# Side-chain substitutions in a minibinder against a phage protein

The target was a phage protein, or possibly one domain of it. The site addressed by the binder was a largely helical surface bordered by loops.

Target sequence: MEIHLDTLDFNELTLKDNNGNTQTFNIHDELKLSEYTIQDEMYQQSSKFAWWASLKERVSNYAEAEQRKLEKIGAQLNLQIRAQYEQQGKKPTKDQVESAVFLSDEYQQQAKVVEAWNYREKQLHYIVKAFETRTTMLVQISAELRQTNKNGGVTNPFTH

Starting minibinder, 78 residues: DLELSFSSSDDGDEEAEIYDLIFEAHNLLKKKMRNGNGSREIRRKRRIFLSYAQAFMNGDSDKEDAKEDLKELIKELQ

The binder presented an N-terminal loop and two helices to this site. Each variant was built on the running best, initially the starting design, and compared with it. All structures and effects on binding were computed predictions, and none was measured.

## 1. F56→L

Predicted binding after F56→L was worse than that of the running best. Binder F56, in helix 2, had hydrogen-bonded to target H28 through its backbone, whereas the leucine variant could not be placed reliably. Since leucine has the same backbone, the ring may have mattered indirectly, by shaping this part of the binder.

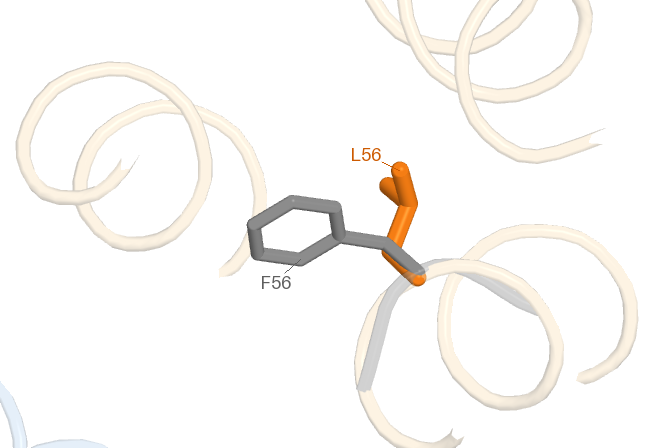
F56→L, with no target residue near enough to draw; close-ups show old side chains in gray, new ones in orange and target residues in blue. Only one of the repeated predictions is pictured each time, with dashes for its possible hydrogen bonds; the text follows the consensus of the predictions, so the two can differ.

## 2. E15→W, Y19→M and N58→V

The mutant carrying E15→W, Y19→M and N58→V looked like a step backward in the prediction. In helix 1, binder E15 had rested on target F10, and binder Y19 on target Y126 and A130. In helix 2, N58 had hydrogen-bonded to the backbone of target L33, which a valine side chain cannot do. No dependable pose emerged, and no single substitution could be blamed.

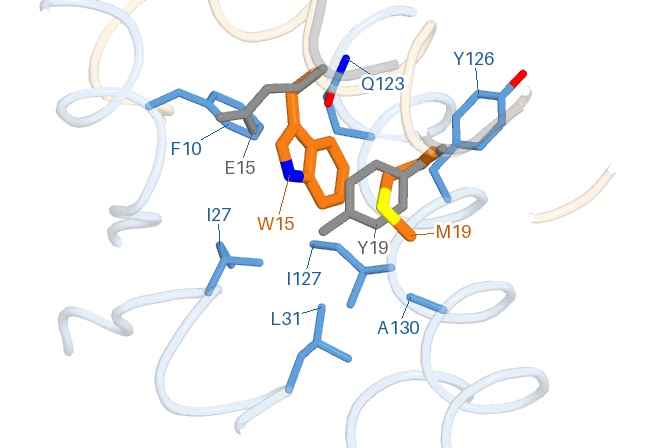
E15→W and Y19→M with target F10, Y126 and A130.

## 3. F6→L

F6→L appeared inconsequential for predicted binding and was not kept. The binder's loop phenylalanine had lain against target L13 and the helical stretch from Y119 to I127. Leucine instead met target I3, L5 and R120, forming a backbone hydrogen bond with I3. This exchange of partners suggested a loop with several comparable placements.

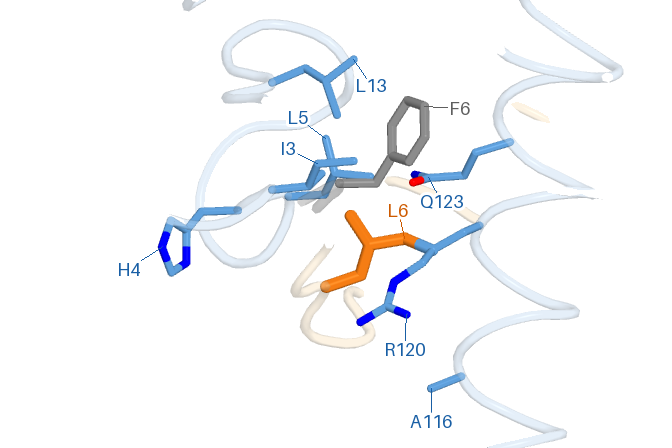
F6→L with target I3, L5, L13 and R120.

## 4. L2→R, F23→L and M57→I

The combined change of L2→R, F23→L and M57→I was predicted to hurt binding. Binder L2 had touched target Y62, binder F23 had covered target Y126, K129 and A130, and binder M57 had reached target L31, L33 and M137. The variant had no convincing pose. Nonpolar contact was at stake in the loop and both helices, so the cause could not be localized.

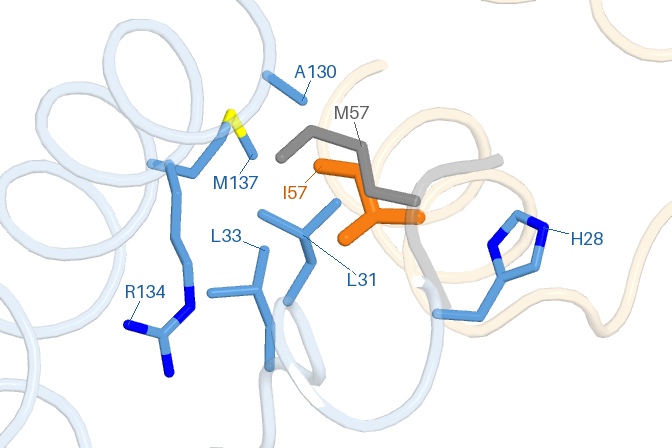
M57→I with target L31, L33 and M137.

## 5. M57→F

As a result of M57→F, a large gain in affinity was predicted, and the variant became the running best. The backbone hydrogen bond from this helix 2 position to target H28 survived. Like methionine, the ring contacted target L31 and M137, but it left L33 and added A130, T133 and R134. A broad, rigid side chain probably filled the space between these target helices more completely.

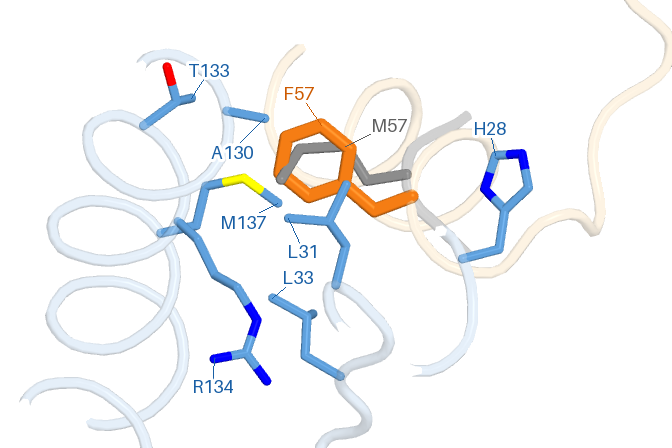
M57→F with target H28, L31, A130, T133, R134 and M137.

## 6. F6→Q, D13→M and D20→M

Modelled binding after F6→Q, D13→M and D20→M was far worse than that of the running best. Glutamine lost the hold that binder F6 had on target L13, Q123, L124 and I127, while binder position 13 made no lasting contact before or after. Binder M20 still touched target Y126 but lacked the aspartate's hydrogen bond to it. Either loss could have contributed.

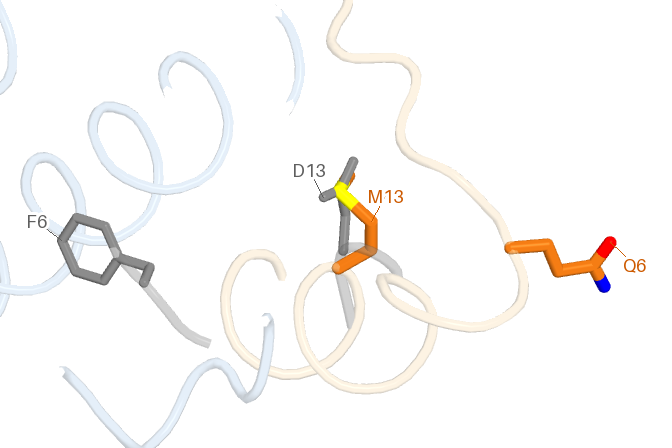
F6→Q and D13→M, with no target residue near enough to draw.

## 7. G12→V, F56→M and F57→S

The G12→V, F56→M and F57→S mutant looked like a major setback in the model, which found no reliable pose. Binder G12, in helix 1, had made no persistent contact. Serine was too small to replace binder F57 against target L31, A130 and M137, a plausible cause, although the neighboring ring at position 56 was removed at the same time.

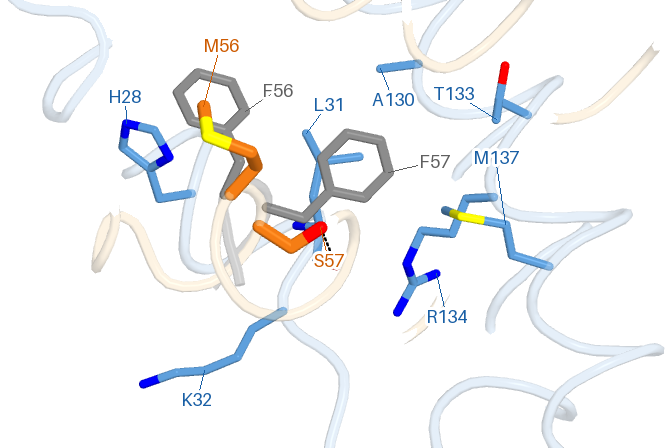
F57→S and F56→M with target H28, L31, A130 and M137.

## 8. S7→F

S7→F appeared beneficial to predicted binding and was carried forward. Binder S7 had shared a backbone hydrogen bond with target E12, whereas phenylalanine found no consistent partner. The binder's loop also lost contacts with target Y62 and L13. The contacts therefore did not explain the gain.

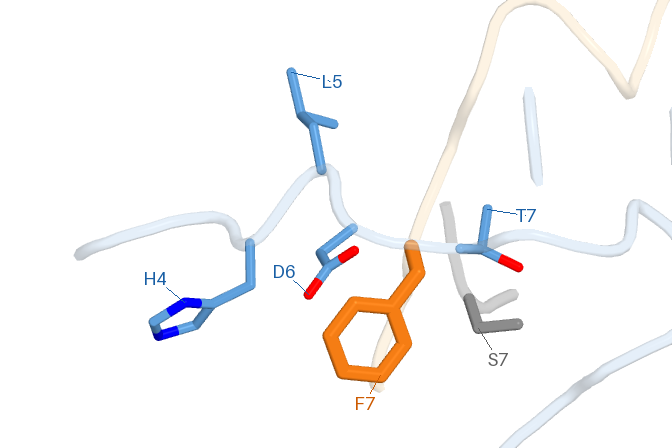
S7→F with target H4, L5, D6 and T7.

## 9. S9→N, I22→L and R47→K

Together, S9→N, I22→L and R47→K were expected to hurt binding. In a shifted pose, binder N9 only grazed target Y119, and binder L22 sat more closely on target T133 than isoleucine had. Binder K47 kept little of the arginine's contact with target E144, and binder Y19 left target L31. These losses may have outweighed the gains, though no substitution was isolated.

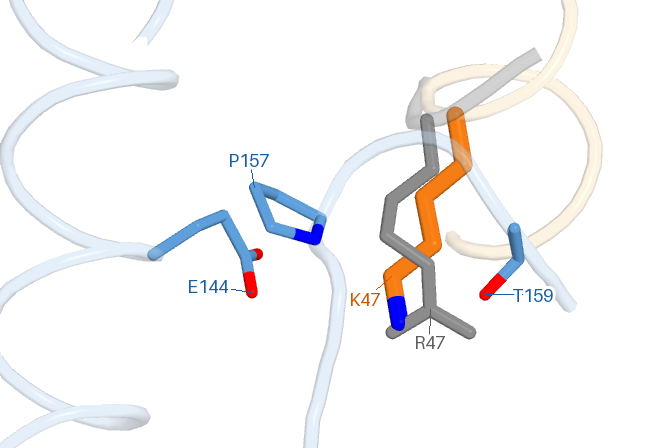
R47→K with target E144, P157 and T159.

## 10. N58→L

As a result of N58→L, much of the predicted affinity was lost, along with any trustworthy pose. Binder N58 had lain against target K32 and hydrogen-bonded to the backbone of target L33. Leucine is similar in size but has no amide, suggesting that the polar bond was important.

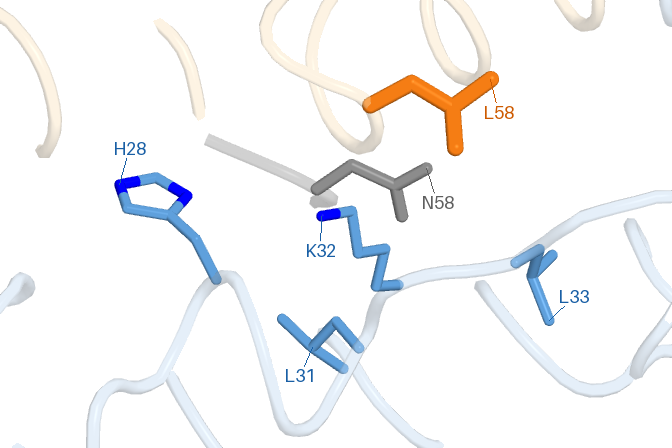
N58→L with target K32 and L33.

## 11. F6→L

Predicted binding after F6→L, now in the F7 and F57 background, was on par with that of the running best. Binder F6 no longer had a regular partner, and leucine merely brushed target E115. With little apparently at stake, phenylalanine remained.

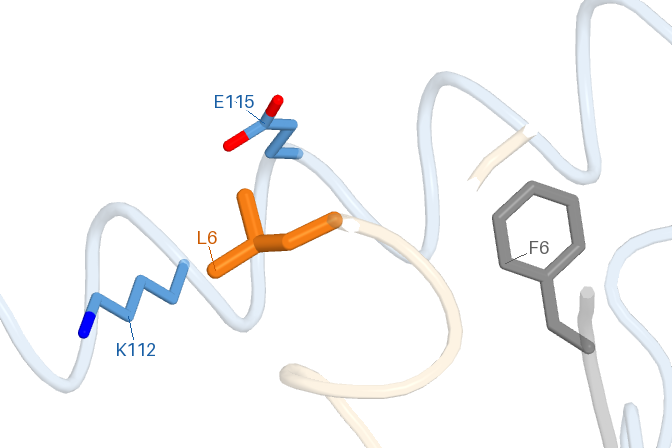
F6→L with target K112 and E115.

## 12. F56→W

The F56→W mutant looked like a long step backward in the prediction. Tryptophan kept the backbone hydrogen bond to target H28 and added packing on target F10 and A130, but the pose moved. The larger ring may have disturbed the seating of the binder. With smaller leucine also disfavored, this position seemed to need a particular shape.

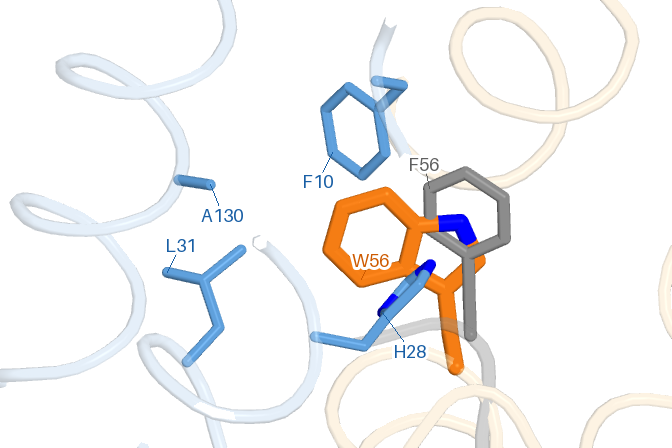
F56→W with target F10, H28 and A130.

## 13. F23→M

F23→M appeared strongly detrimental to modelled binding. Binder F23 had covered target Y126, K129 and A130, whereas methionine lay on target T133 and T136 in a displaced pose. Binder Y19 lost target L31 and Y126, and binder E15 lost its hydrogen bond to target N11. The flat ring probably held helix 1 in register as a flexible chain could not.

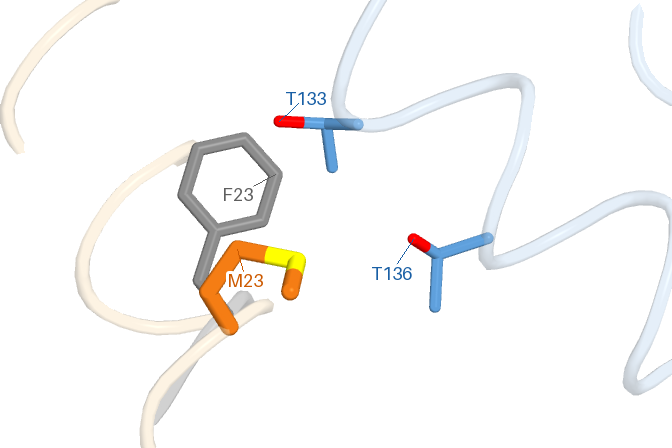
F23→M with target T133 and T136.

## 14. N58→R

The N58→R change was predicted to hurt binding severely and left no credible pose. Arginine can donate hydrogen bonds, but it is long and would bring positive charge near target K32. Taken with the leucine result, this suggested that reaching the backbone of target L33 called for a short polar side chain.

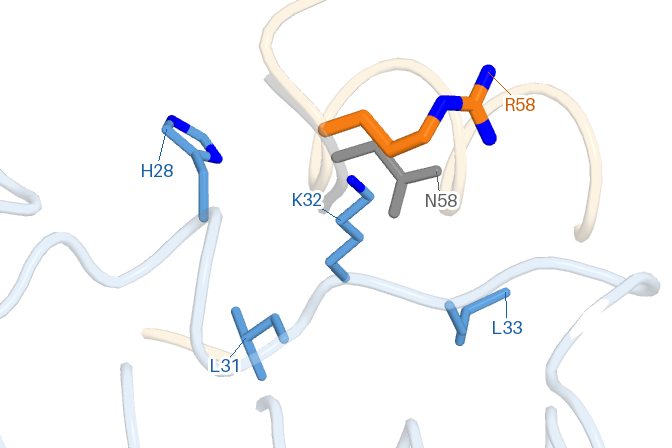
N58→R with target H28, K32 and L33.

## 15. F7→M, D11→N and E15→Y

As a result of F7→M, D11→N and E15→Y, predicted affinity was neither gained nor lost. Binder M7 skimmed target Y119, and binder N11 formed new hydrogen bonds to target D9 and the F10 backbone. Binder Y15 still touched target F10 but traded a hydrogen bond with target N11 for one with H28. The pose shifted without net benefit, and the running best stood.

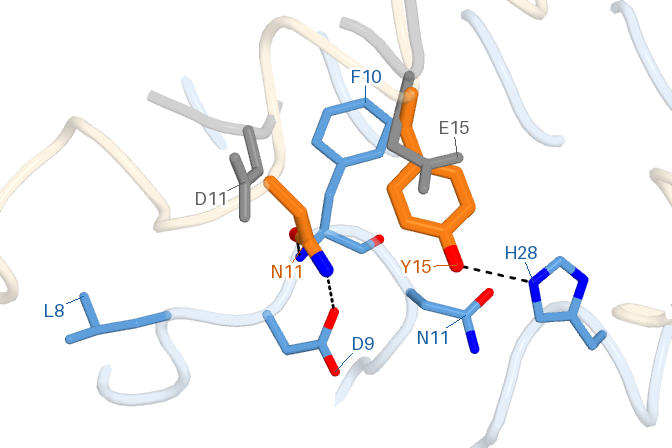
E15→Y and D11→N with target D9, F10, N11 and H28.

## 16. S5→Y

Computed binding after S5→Y was comparable to that of the running best, which was retained. Binder S5 had lacked a stable contact, while tyrosine settled on target D6 and L8. Extra packing from this probably mobile loop seemed to count for little.

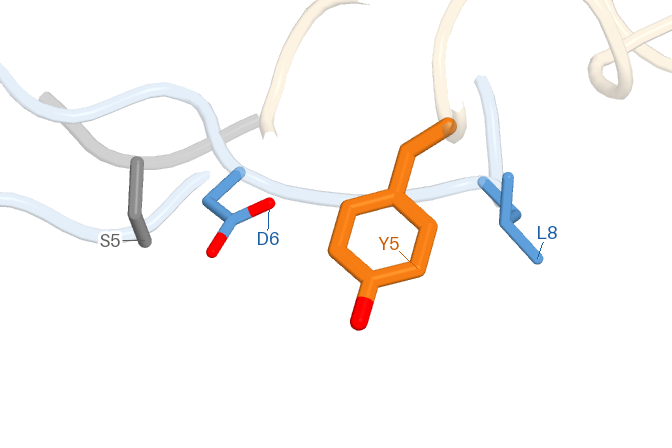
S5→Y with target D6 and L8.

## 17. H26→L

The H26→L mutant looked like a step down in predicted binding. Both side chains at this helix 1 position rested on target T133 and T136, so the contacts offered no clear explanation. The polar imidazole may simply have suited the threonine hydroxyls better.

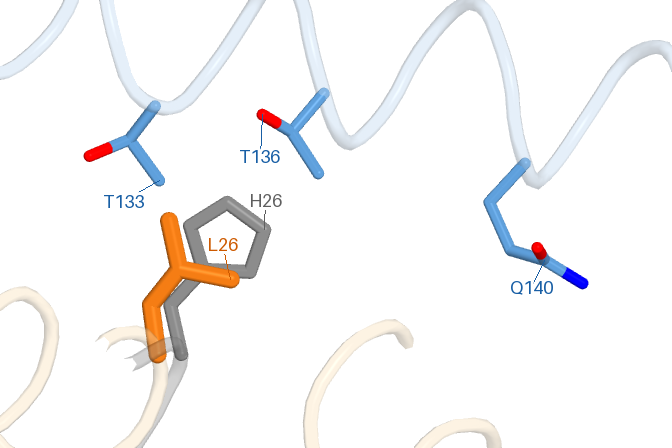
H26→L with target T133, T136 and Q140.

## 18. F57→M

F57→M appeared highly detrimental to predicted binding, and the variant could not be positioned with confidence. The reversion removed the ring that had spanned target L31, A130, T133, R134 and M137. It supported the preference for phenylalanine here, now with binder F7 present.

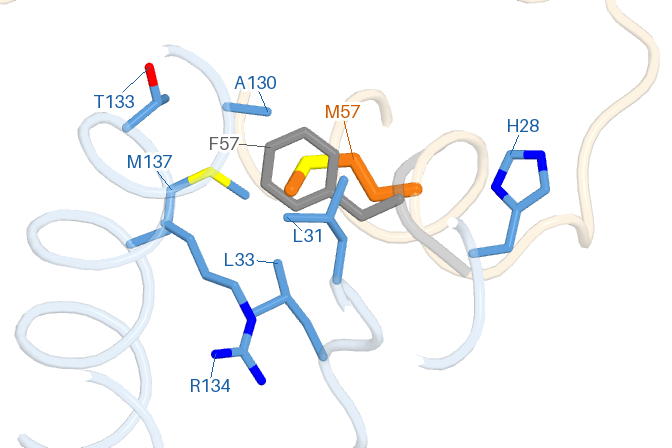
F57→M with target L31, A130, T133, R134 and M137.

## 19. R46→M, Q54→M and D62→E

The joint change of R46→M, Q54→M and D62→E was predicted to help binding and was adopted. In helix 2, binder M46 stayed on target Q140 but gave up the arginine's salt bridge to E144. Binder M54 exchanged a hydrogen bond to the target L33 backbone for wider packing on L33, I141, F158 and H160. Loop position 62 remained without a steady partner.

The pose shifted, bringing binder L50 onto target F158 and binder S51 into a hydrogen bond with the target T159 backbone, while binder F57 left T133. Better coverage of this largely nonpolar patch may explain the gain, but no substitution could be credited alone.

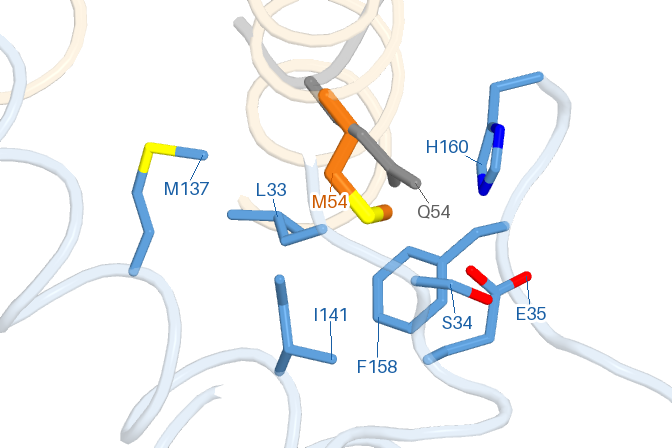
Q54→M with target L33, I141, F158 and H160.

## What the target wants from a binder

The best design carried S7→F, R46→M, Q54→M, M57→F and D62→E. It had a confidently modelled interface and far better predicted binding than the starting design.

Final sequence: DLELSFFSSDDGDEEAEIYDLIFEAHNLLKKKMRNGNGSREIRRKMRIFLSYAMAFFNGDSEKEDAKEDLKELIKELQ

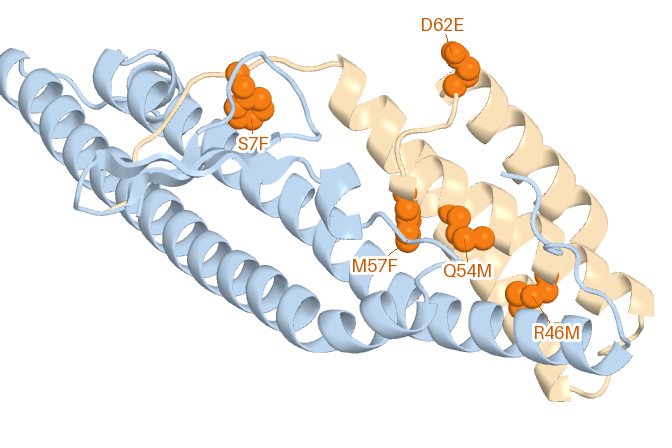
The final complex, with the target in pale blue, the binder in pale orange and side chains that differ from the start as orange spheres.

The predictions favored an interface carried by the two binder helices. In helix 2, they favored phenylalanine at 57 against target L31, A130, R134 and M137, flanked by phenylalanine at 56 and by asparagine at 58 bonding to the target L33 backbone. Nonpolar binder L50 and M54 covered target I141 and F158, and binder R47 paired with target E144, although these positions were never tested singly.

In helix 1, the predictions favored phenylalanine at 23 over target Y126, K129 and A130, and histidine at 26 beside target T133 and T136. Binder Y19 and D20 added packing and a hydrogen bond at target Y126. The N-terminal loop was more permissive, and its contacts were a poor guide to outcome.

The substitutions to avoid, on these predictions, were methionine at 23 or 57, leucine or tryptophan at 56, leucine or arginine at 58, and leucine at 26. Additional contacts alone did not ensure better predicted binding.